# Reading a nanobody interface with holo-[acyl-carrier-protein] synthase

The target, bacterial holo-[acyl-carrier-protein] synthase: MYIGIDIIEIKRIERLFSSNEGFLRKIYTEKEVEYCNQKKNKYQHFAARFATKEAVFKALGTGWIGAMKWTDIELLNDEMGKPYLNLYGSVKELANKKNINNISVSVSHCRDYAIAQVLLVPGSM

The starting nanobody: QVQLQESGGGLVQAGGSLRLSCAASGQGFEDYDVGWFRQAPGKEREFVALIRAISGSTYYADSVQGRFTISRDNAETTVYLQMNSLKPEDTAVYYCAAALPLPSFVPEGYDYWGQGTQVTVSS

This is the structural model for those sequences.
């Protein structure tokens, strides 16, 4: 079982978007961008997704196989608003090598910070 | 534009330590992710360590985890790689690299590169 956690200052995300908006396509999928841009407090939602991706990388830790991309980790919401993760590309390959078949994610925020925790659970379950 | 210069390489006995420095010049250094890569003779350039600007998170290749520490001093515009318990297989040219957009963990994600510094670990 692998655990990852990340906390991030929302203003740091906001600053990067203000000065380097072109890079958001390198970090977020089209669906993530569309979802976050519809929110009044959009940077809070972008920060939560960034923290989620960081938490996944921390939980995987090791084994840099191939080119990993930020967009290989996608945090979405179902019709009931429940968050879930999709993994793609090299990140998915590494998770498969570690026998991960279940992923839990929890996200929270306050005014200034977003935090994400992920749990990657190996398959004999 | 950001310019990077590595220093601190050299010859060291196995079990010894070295500290590499990556000095940056240019505006906005505190917003750049910085990574260390290395290339041994006849091998591809490989990831060693990364420190992110936005979150401060650090990442290490399995082969160096627990032995190497990456750190950042924004006042000096410098990133350090402290290398302890060195082994002959750590022998390589070490490169620092930076990107203003947050990179993936591969060389192709980085926009700026230093010239490299040689580290040789003898038995």
């Amino acid at each position: 079982m692998y655990i990852g956690i990340d906390i991030i200052e929302i203003k740091r995300i906001e600053r990067l978007f203000s000065s380097n908006e072109g890079f958001l396509r390198k970090i977020y999928t089209e669906k993530e961008v569309e979802y976050c841009n519809q929110k009044k407090n959009k940077y809070q939602h972008f920060a939560a997704r960034f923290a989620t991706k960081e938490a996944v990388f921390k939980a995987l830790g090791t084994g840099w196989i191939g080119a990993m991309k930020w967009t290989d980790i996608e945090l979405l919401n179902d019709e009931m608003g429940k968050p879930y993760l999709n993994l793609y590309g090299s990140v998915k390959e590494l998770a498969n090598k570690k026998n991960i078949n279940n992923i839990s994610v929890s996200v929270s925020h306050c005014r200034d910070y977003a935090i994400a925790q992920v749990l990657l659970v190996p398959g004999s379950m | 534009q950001v310019q990077l210069q590595e220093s601190g390489g050299g010859l060291v006995q196995a079990g010894g330590s070295l500290r590499l420095s990556c000095a940056a010049s240019g505006q906005g250094f505190e917003d750049y992710d910085v990574g260390w890569f290395r290339q041994a003779p006849g091998k591809e350039r490989e990831f060693v360590a990364l420190i992110r600007a936005i979150s401060g998170s650090t990442y290490y290749a399995d082969s160096v985890q627990g032995r190497f520490t990456i750190s950042r001093d924004n006042a000096e515009t410098t990133v350090y790689l402290q290398m302890n318990s060195l082994k002959p297989e750590d022998t390589a040219v070490y490169y620092c690299a930076a990107a203003l957009p947050l990179p993936s963990f591969v060389p192709e994600g980085y926009d700026y590169w230093g010239q490299g510094t040689q580290v040789t670990v003898s038995s």

The site combines target helices bearing Arg12, Leu16, Phe23, Glu54 and Trp70, a strand bearing Asp6 and Ile8, and a loop around Thr62. Numbering is sequential along each chain, not an antibody scheme. Every structure and outcome here is computed, with nothing measured in a laboratory.

Substitutions are always in the binder, and each round starts from, and is compared with, the best design so far.

## Around the three CDR loops

Q: Round 1 makes S57R in CDR2 and P103L in CDR3. Ser57 hydrogen-bonds to target Asp6 and Lys58; Pro103 grazes target Trp70. Does the pair favour binding or disfavour it?

A: It is predicted to disfavour it, and the starting design stays. No reliable pose emerges. Arginine may crowd serine's polar niche, or leucine may loosen the loop.

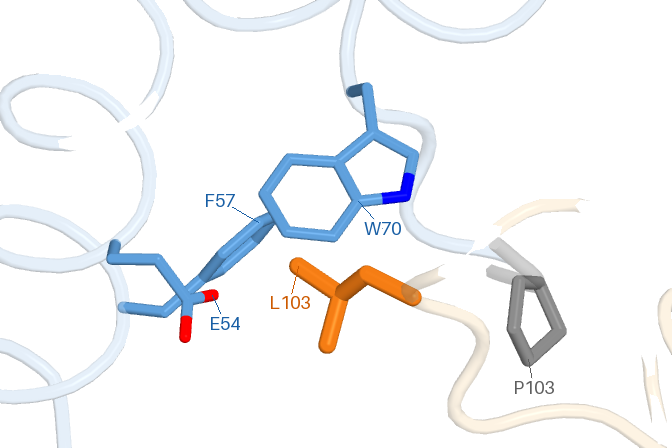
P103L overlaid on the earlier pose near target Glu54, Phe57 and Trp70, with the old side chain gray, the new orange and target residues blue. The close-ups each come from a single predicted structure, whose polar contacts are dashed; the description keeps to bonds found in a majority of the models.

Q: Round 2 makes D31N in CDR1 and L102S in CDR3. Asp31 forms a salt bridge with target Arg15; Leu102 brushes target Trp70. Does this reduce binding?

A: No, predicted binding increases, and both substitutions are kept. Asn31 lightly touches target Leu16 and Ser19, Ser102 still brushes Trp70, and binder Ile54 loses target Ile13. The salt bridge seems dispensable, but these contacts do not explain the gain.

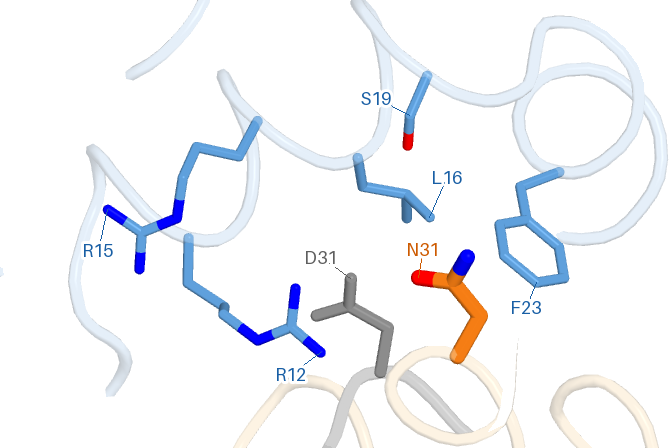
D31N beside target Arg12, Arg15, Leu16 and Ser19.

Q: Round 3 makes I54F in CDR2 and V106K in CDR3. Ile54 packs against target Ile8, Leu16 and Phe50; Val106 skims target Ile65 and Gly66. What is the expected binding outcome?

A: Probably diminished binding, so neither is kept. Phe54 retains those partners and adds target Arg12, while Lys106 only skims Gly66. Binder Ser57 and Tyr59 lose packing on target Glu54 and Lys58 respectively, so the larger ring may displace CDR2.

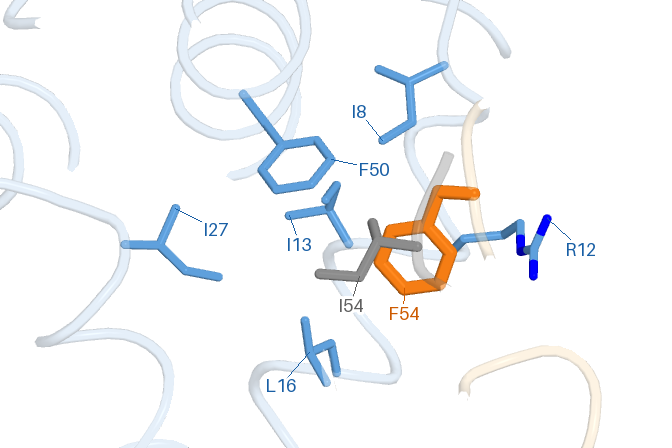
I54F among target Ile8, Arg12, Leu16 and Phe50.

Q: Round 4 makes L100I and P101I in CDR3. Both old residues rest on target Phe23, and Pro101 also meets target Trp70 through packing and a backbone hydrogen bond. Is binding favoured or disfavoured?

A: Favoured, in the prediction, and both carry forward. Ile100 adds a backbone hydrogen bond to target Lys26. Ile101 keeps proline's contacts and reaches target Leu16 and Ile27, plausibly filling this hydrophobic patch more fully. Binder Tyr59 also gains packing on target Phe57.

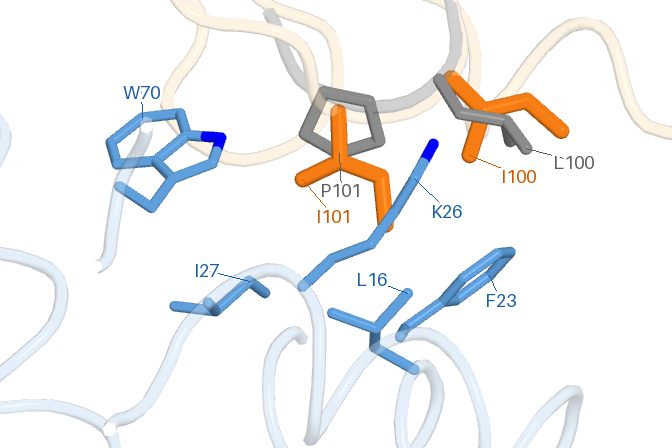
P101I and L100I against target Leu16, Phe23, Lys26, Ile27 and Trp70.

## CDR2 and the helix around target Glu54

Q: Round 5 makes S55H and Y59N in CDR2. Both old residues hydrogen-bond to target Glu54, and Tyr59 packs against it and target Phe57, Lys58 and Thr62. Does this reduce binding?

A: Yes, predicted binding falls sharply, and the pair is dropped. The variant has no dependable pose. Both replacements can hydrogen-bond, but asparagine lacks tyrosine's reach and broad face, and histidine may crowd serine's place.

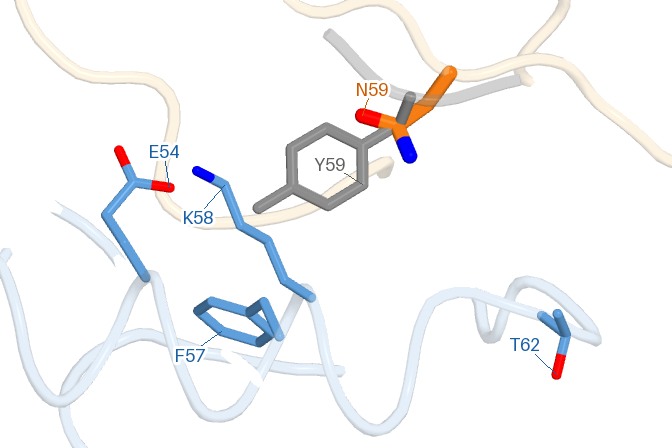
Y59N near target Glu54, Phe57, Lys58 and Thr62.

Q: Round 6 makes Y59H and I100Y. Tyr59 has the contacts just described; Ile100 meets target Phe23 and Lys26. What is the expected binding outcome?

A: Probably much diminished binding; neither is kept. Tyr100 preserves isoleucine's contacts. His59 still bonds to target Glu54 but packs only against Lys58. Binder Phe105 gains target Phe57, while binder Glu30, Ile54 and Ser55 each lose a contact. The smaller ring at 59 may cover too little surface.

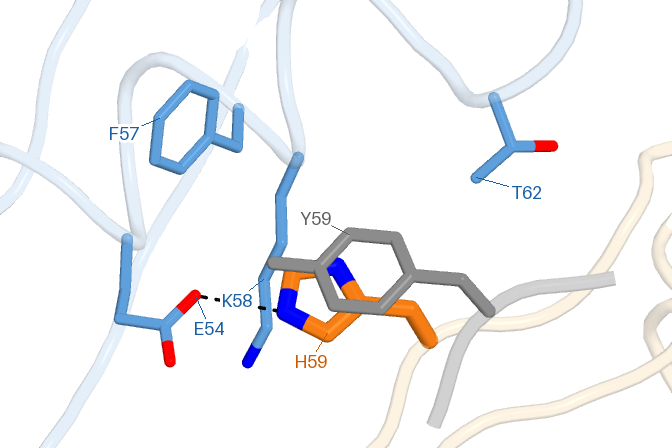
Y59H beside target Glu54, Phe57, Lys58 and Thr62.

## CDR3, CDR1 and their surroundings

Q: Round 7 makes I101F and S102K. Ile101 sits among target Leu16, Phe23, Ile27 and Trp70, the last of which Ser102 brushes. Does the pair favour binding or disfavour it?

A: It strongly disfavours modelled binding and is discarded. No convincing pose results. A rigid ring may overfill the patch, or lysine may be unwelcome near target Lys26 and Lys69.

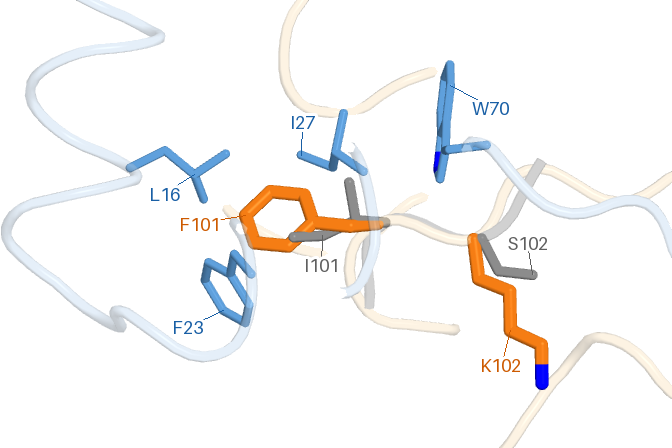
I101F and S102K overlaid on the earlier pose by target Leu16, Phe23, Ile27 and Trp70.

Q: Round 8 makes N31E and S102Y. Asn31 lightly touches target Arg12, Leu16 and Ser19; Ser102 brushes target Trp70. Does this reduce binding?

A: Yes, the predicted loss is large, and both are dropped. The pose is uncertain, leaving the cause open. Even lightly contacting positions may have little room for added bulk or charge.

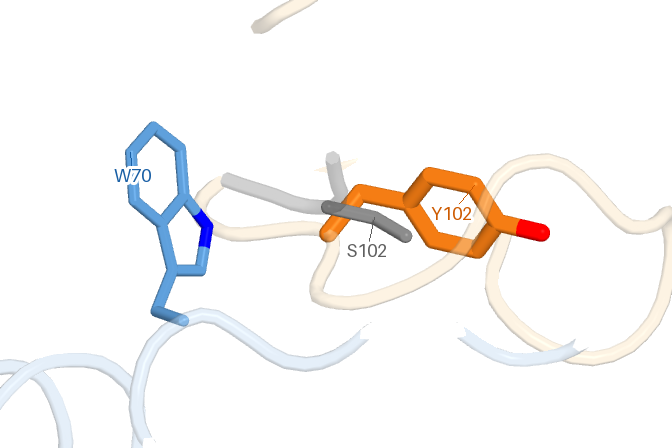
S102Y next to target Trp70.

Q: Round 9 makes E30I in CDR1 and Y59I. Glu30 has a backbone hydrogen bond with target Arg12; Tyr59 spans target Glu54, Phe57, Lys58 and Thr62. What is the expected binding outcome?

A: Probably far weaker binding, so neither stays. The pose shifts, with Ile30 just reaching target Arg15 and Ile59 just reaching Thr62. Isoleucine supplies neither tyrosine's hydroxyl nor its flat face, which may unseat CDR2.

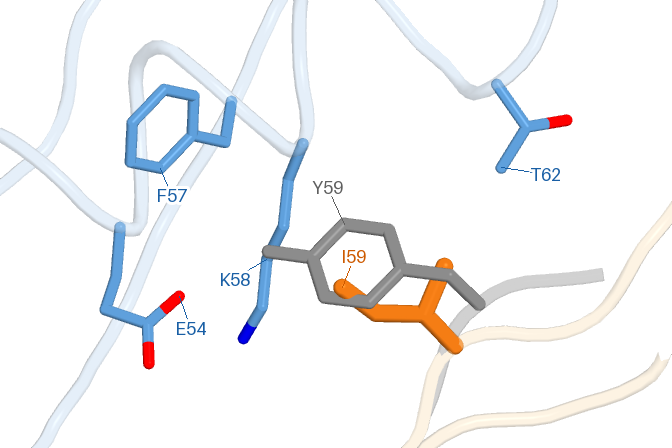
Y59I near target Glu54, Phe57, Lys58 and Thr62.

Q: Round 10 makes I100Q and P103L. Ile100 meets target Phe23 and Lys26; Pro103 now packs against target Phe57, Lys69 and Trp70. Is binding favoured or disfavoured?

A: Heavily disfavoured, by prediction, and the pair is set aside. Gln100 trades its partners for target Asn20, and Leu103 lies against Lys26 and Trp70. Binder Phe105 gains target Trp64, but binder Glu30, Phe47 and Ser57 lose contacts. A polar residue at 100 or the loss of proline's rigidity could reposition CDR3.

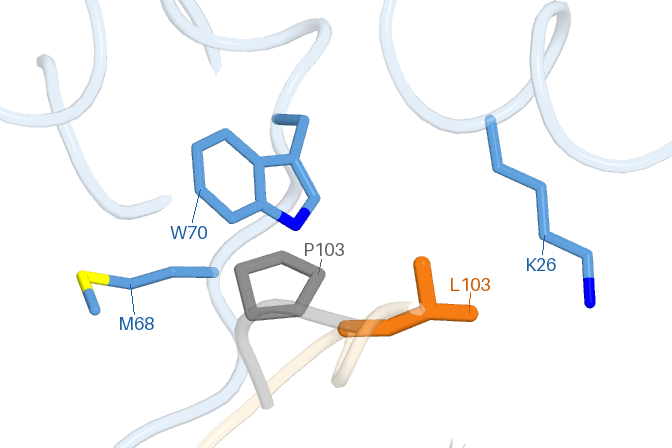
P103L by target Lys26, Met68 and Trp70, with the old binder overlaid on the new pose.

Q: Round 11 makes V106T and D111S in CDR3. Val106 packs against target Ile65; Asp111 has no lasting target contact. Does this reduce binding?

A: No, predicted binding holds, though without a gain neither is adopted. Thr106 grazes target Gly66, Ser111 stays clear, and binder Tyr59 loses packing on target Glu54. Both positions appear peripheral.

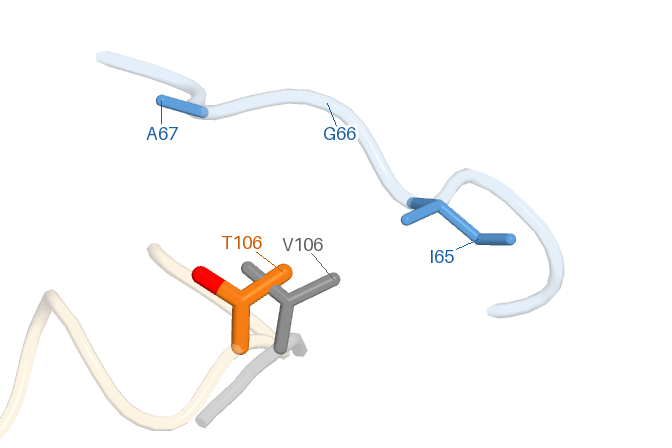
V106T beside target Ile65, Gly66 and Ala67.

## The hydrophobic and polar sides of CDR2

Q: Round 12 makes A53Y and I54K. Ala53 grazes target Arg12; Ile54 nestles among target Ile8, Arg12, Leu16 and Phe50. What is the expected binding outcome?

A: Probably greatly diminished binding, and both are rejected. No trustworthy pose is found. Lysine would put a positive charge among hydrophobic groups beside an arginine, though tyrosine's bulk could also be responsible.

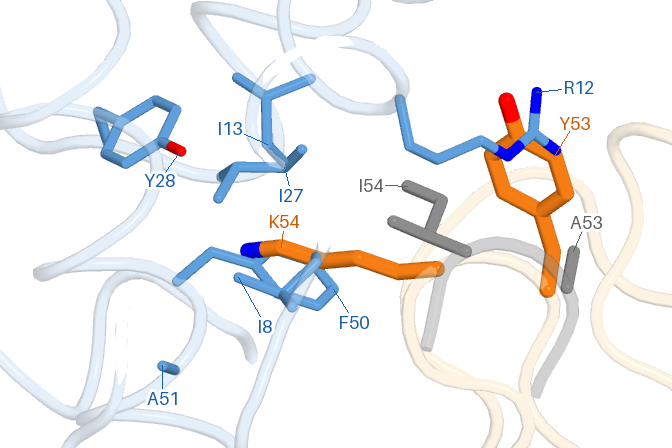
I54K and A53Y overlaid on the earlier pose among target Ile8, Arg12, Ile13 and Phe50.

Q: Round 13 makes Y59G alone. Tyr59 hydrogen-bonds to target Glu54 and lies across Phe57, Lys58 and Thr62. Does this favour binding or disfavour it?

A: It is computed to disfavour it greatly, so tyrosine stays. No reliable pose remains. This loss belongs to position 59 alone and fits the results with asparagine, histidine and isoleucine: the full phenolic side chain seems to matter.

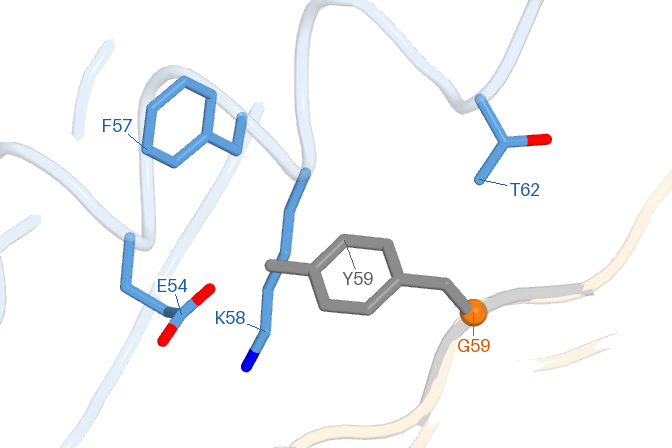
Y59G overlaid on the earlier pose by target Glu54, Phe57, Lys58 and Thr62.

Q: Round 14 makes S57A and, in CDR3, F105H. Ser57 hydrogen-bonds to target Asp6 and Lys58; Phe105 packs against target Thr62 and Met68. Does this reduce binding?

A: Yes, steeply in the prediction, and neither is kept. The pose is unresolved. Alanine lacks serine's hydroxyl, and histidine is less hydrophobic than phenylalanine; either could account for the loss.

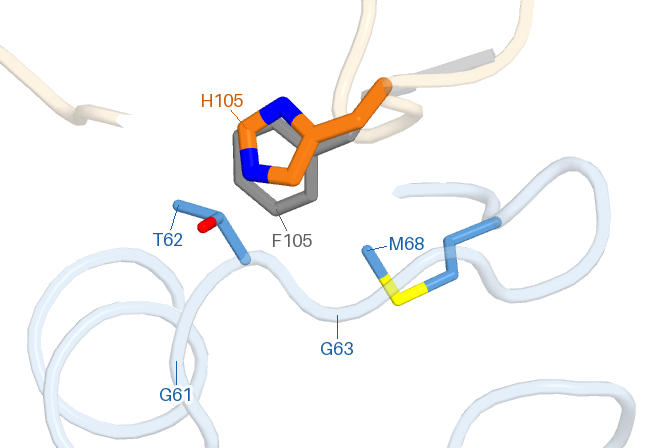
F105H overlaid on the earlier pose near target Thr62 and Met68.

Q: Round 15 makes S55N and S57G. Ser55 hydrogen-bonds to target Glu54, and Ser57 to target Asp6 and Lys58. What is the expected binding outcome?

A: Probably much weaker binding, so both serines remain. The variant cannot be placed with confidence. Small hydroxyl groups may suit this charged cluster, although neither position is tested alone.

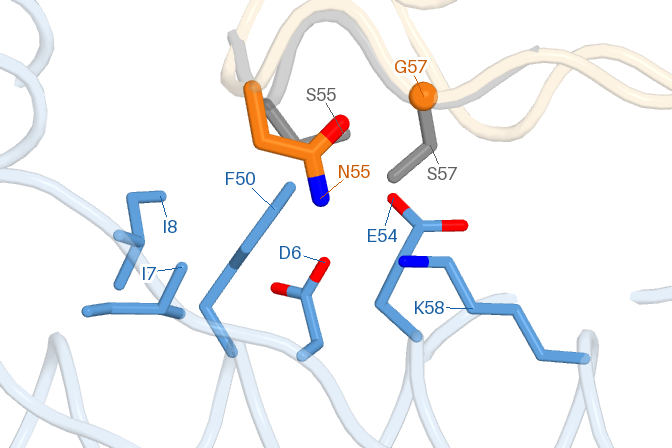
S55N and S57G overlaid on the earlier pose near target Asp6, Glu54 and Lys58.

## CDR3 between target Phe23 and Ile65

Q: Round 16 makes I101L alone. Ile101 packs against target Leu16, Phe23, Ile27 and Trp70, with a backbone hydrogen bond to Trp70. Is binding favoured or disfavoured?

A: Favoured, according to the prediction, and leucine carries forward. Leu101 keeps the hydrogen bond and exchanges packing on Trp70 for target Lys26. Binder Ser104 gains a hydrogen bond to the backbone of target Met68. The two side chains are isomers, so leucine's more distant branch point probably lets the loop settle better.

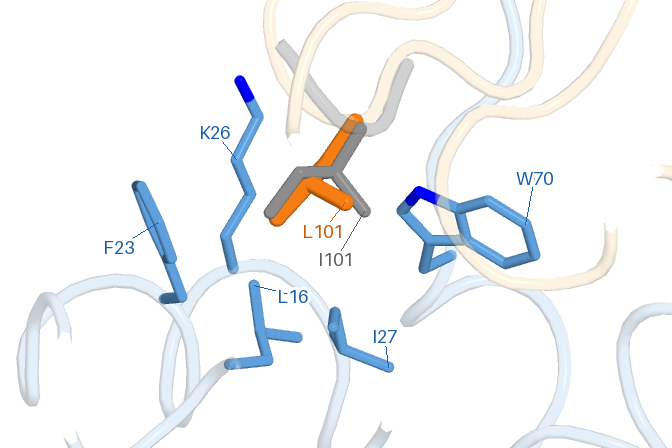
I101L among target Leu16, Phe23, Lys26, Ile27 and Trp70.

Q: Round 17 makes G28T in CDR1 and V106G. Gly28 has no persistent target contact; Val106 rests on target Ile65 and Gly66. Does this reduce binding?

A: No, modelled binding is about unchanged, and neither is adopted. Thr28 stays clear of the target and Gly106 just touches Ile65. As in round 11, valine's packing seems to contribute little.

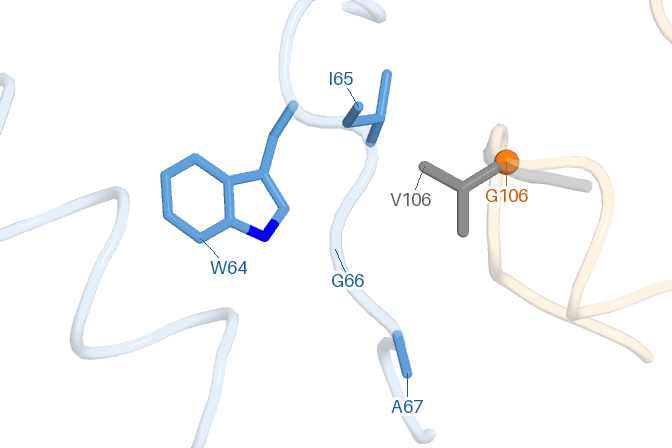
V106G beside target Trp64, Ile65 and Gly66.

## What the target wants from a binder

The best design overall comes from round 16. It carries D31N, L100I, P101L and L102S, and its predicted binding is far better than the start's, with a confidently modelled interface.

Its sequence: QVQLQESGGGLVQAGGSLRLSCAASGQGFENYDVGWFRQAPGKEREFVALIRAISGSTYYADSVQGRFTISRDNAETTVYLQMNSLKPEDTAVYYCAAAILSPSFVPEGYDYWGQGTQVTVSS

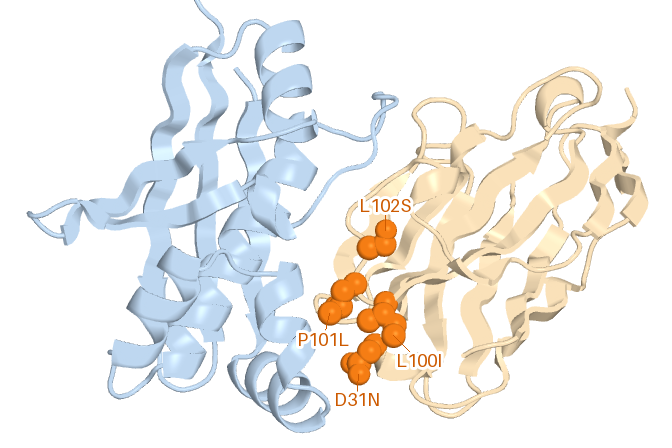
The final complex, with the target pale blue, the binder pale orange and side chains that differ from the start as orange spheres.

In CDR2, the predictions favour Tyr59 lying across the target's Glu54 helix, with small hydroxyl side chains at 55 and 57 serving target Glu54, Asp6 and Lys58. Binder Arg52, never varied, forms a salt bridge with Glu54. Binder position 54 suits a branched hydrophobic residue against target Leu16 and Phe50.

In CDR3, they favour aliphatic residues at 100 and 101 against the target's Phe23 patch, with leucine the best tried at 101. Binder Pro103 and Phe105 cover the target loop from Thr62 to Trp70 and appear worth keeping, while positions 28, 106 and 111 seem more tolerant.

The predictions argue against replacing binder Tyr59, removing the CDR2 hydroxyls, putting larger rings or charges into the hydrophobic patches, and enlarging binder Ser102. Only the effects of Y59G and I101L are isolated; the other preferences are inferred from paired substitutions.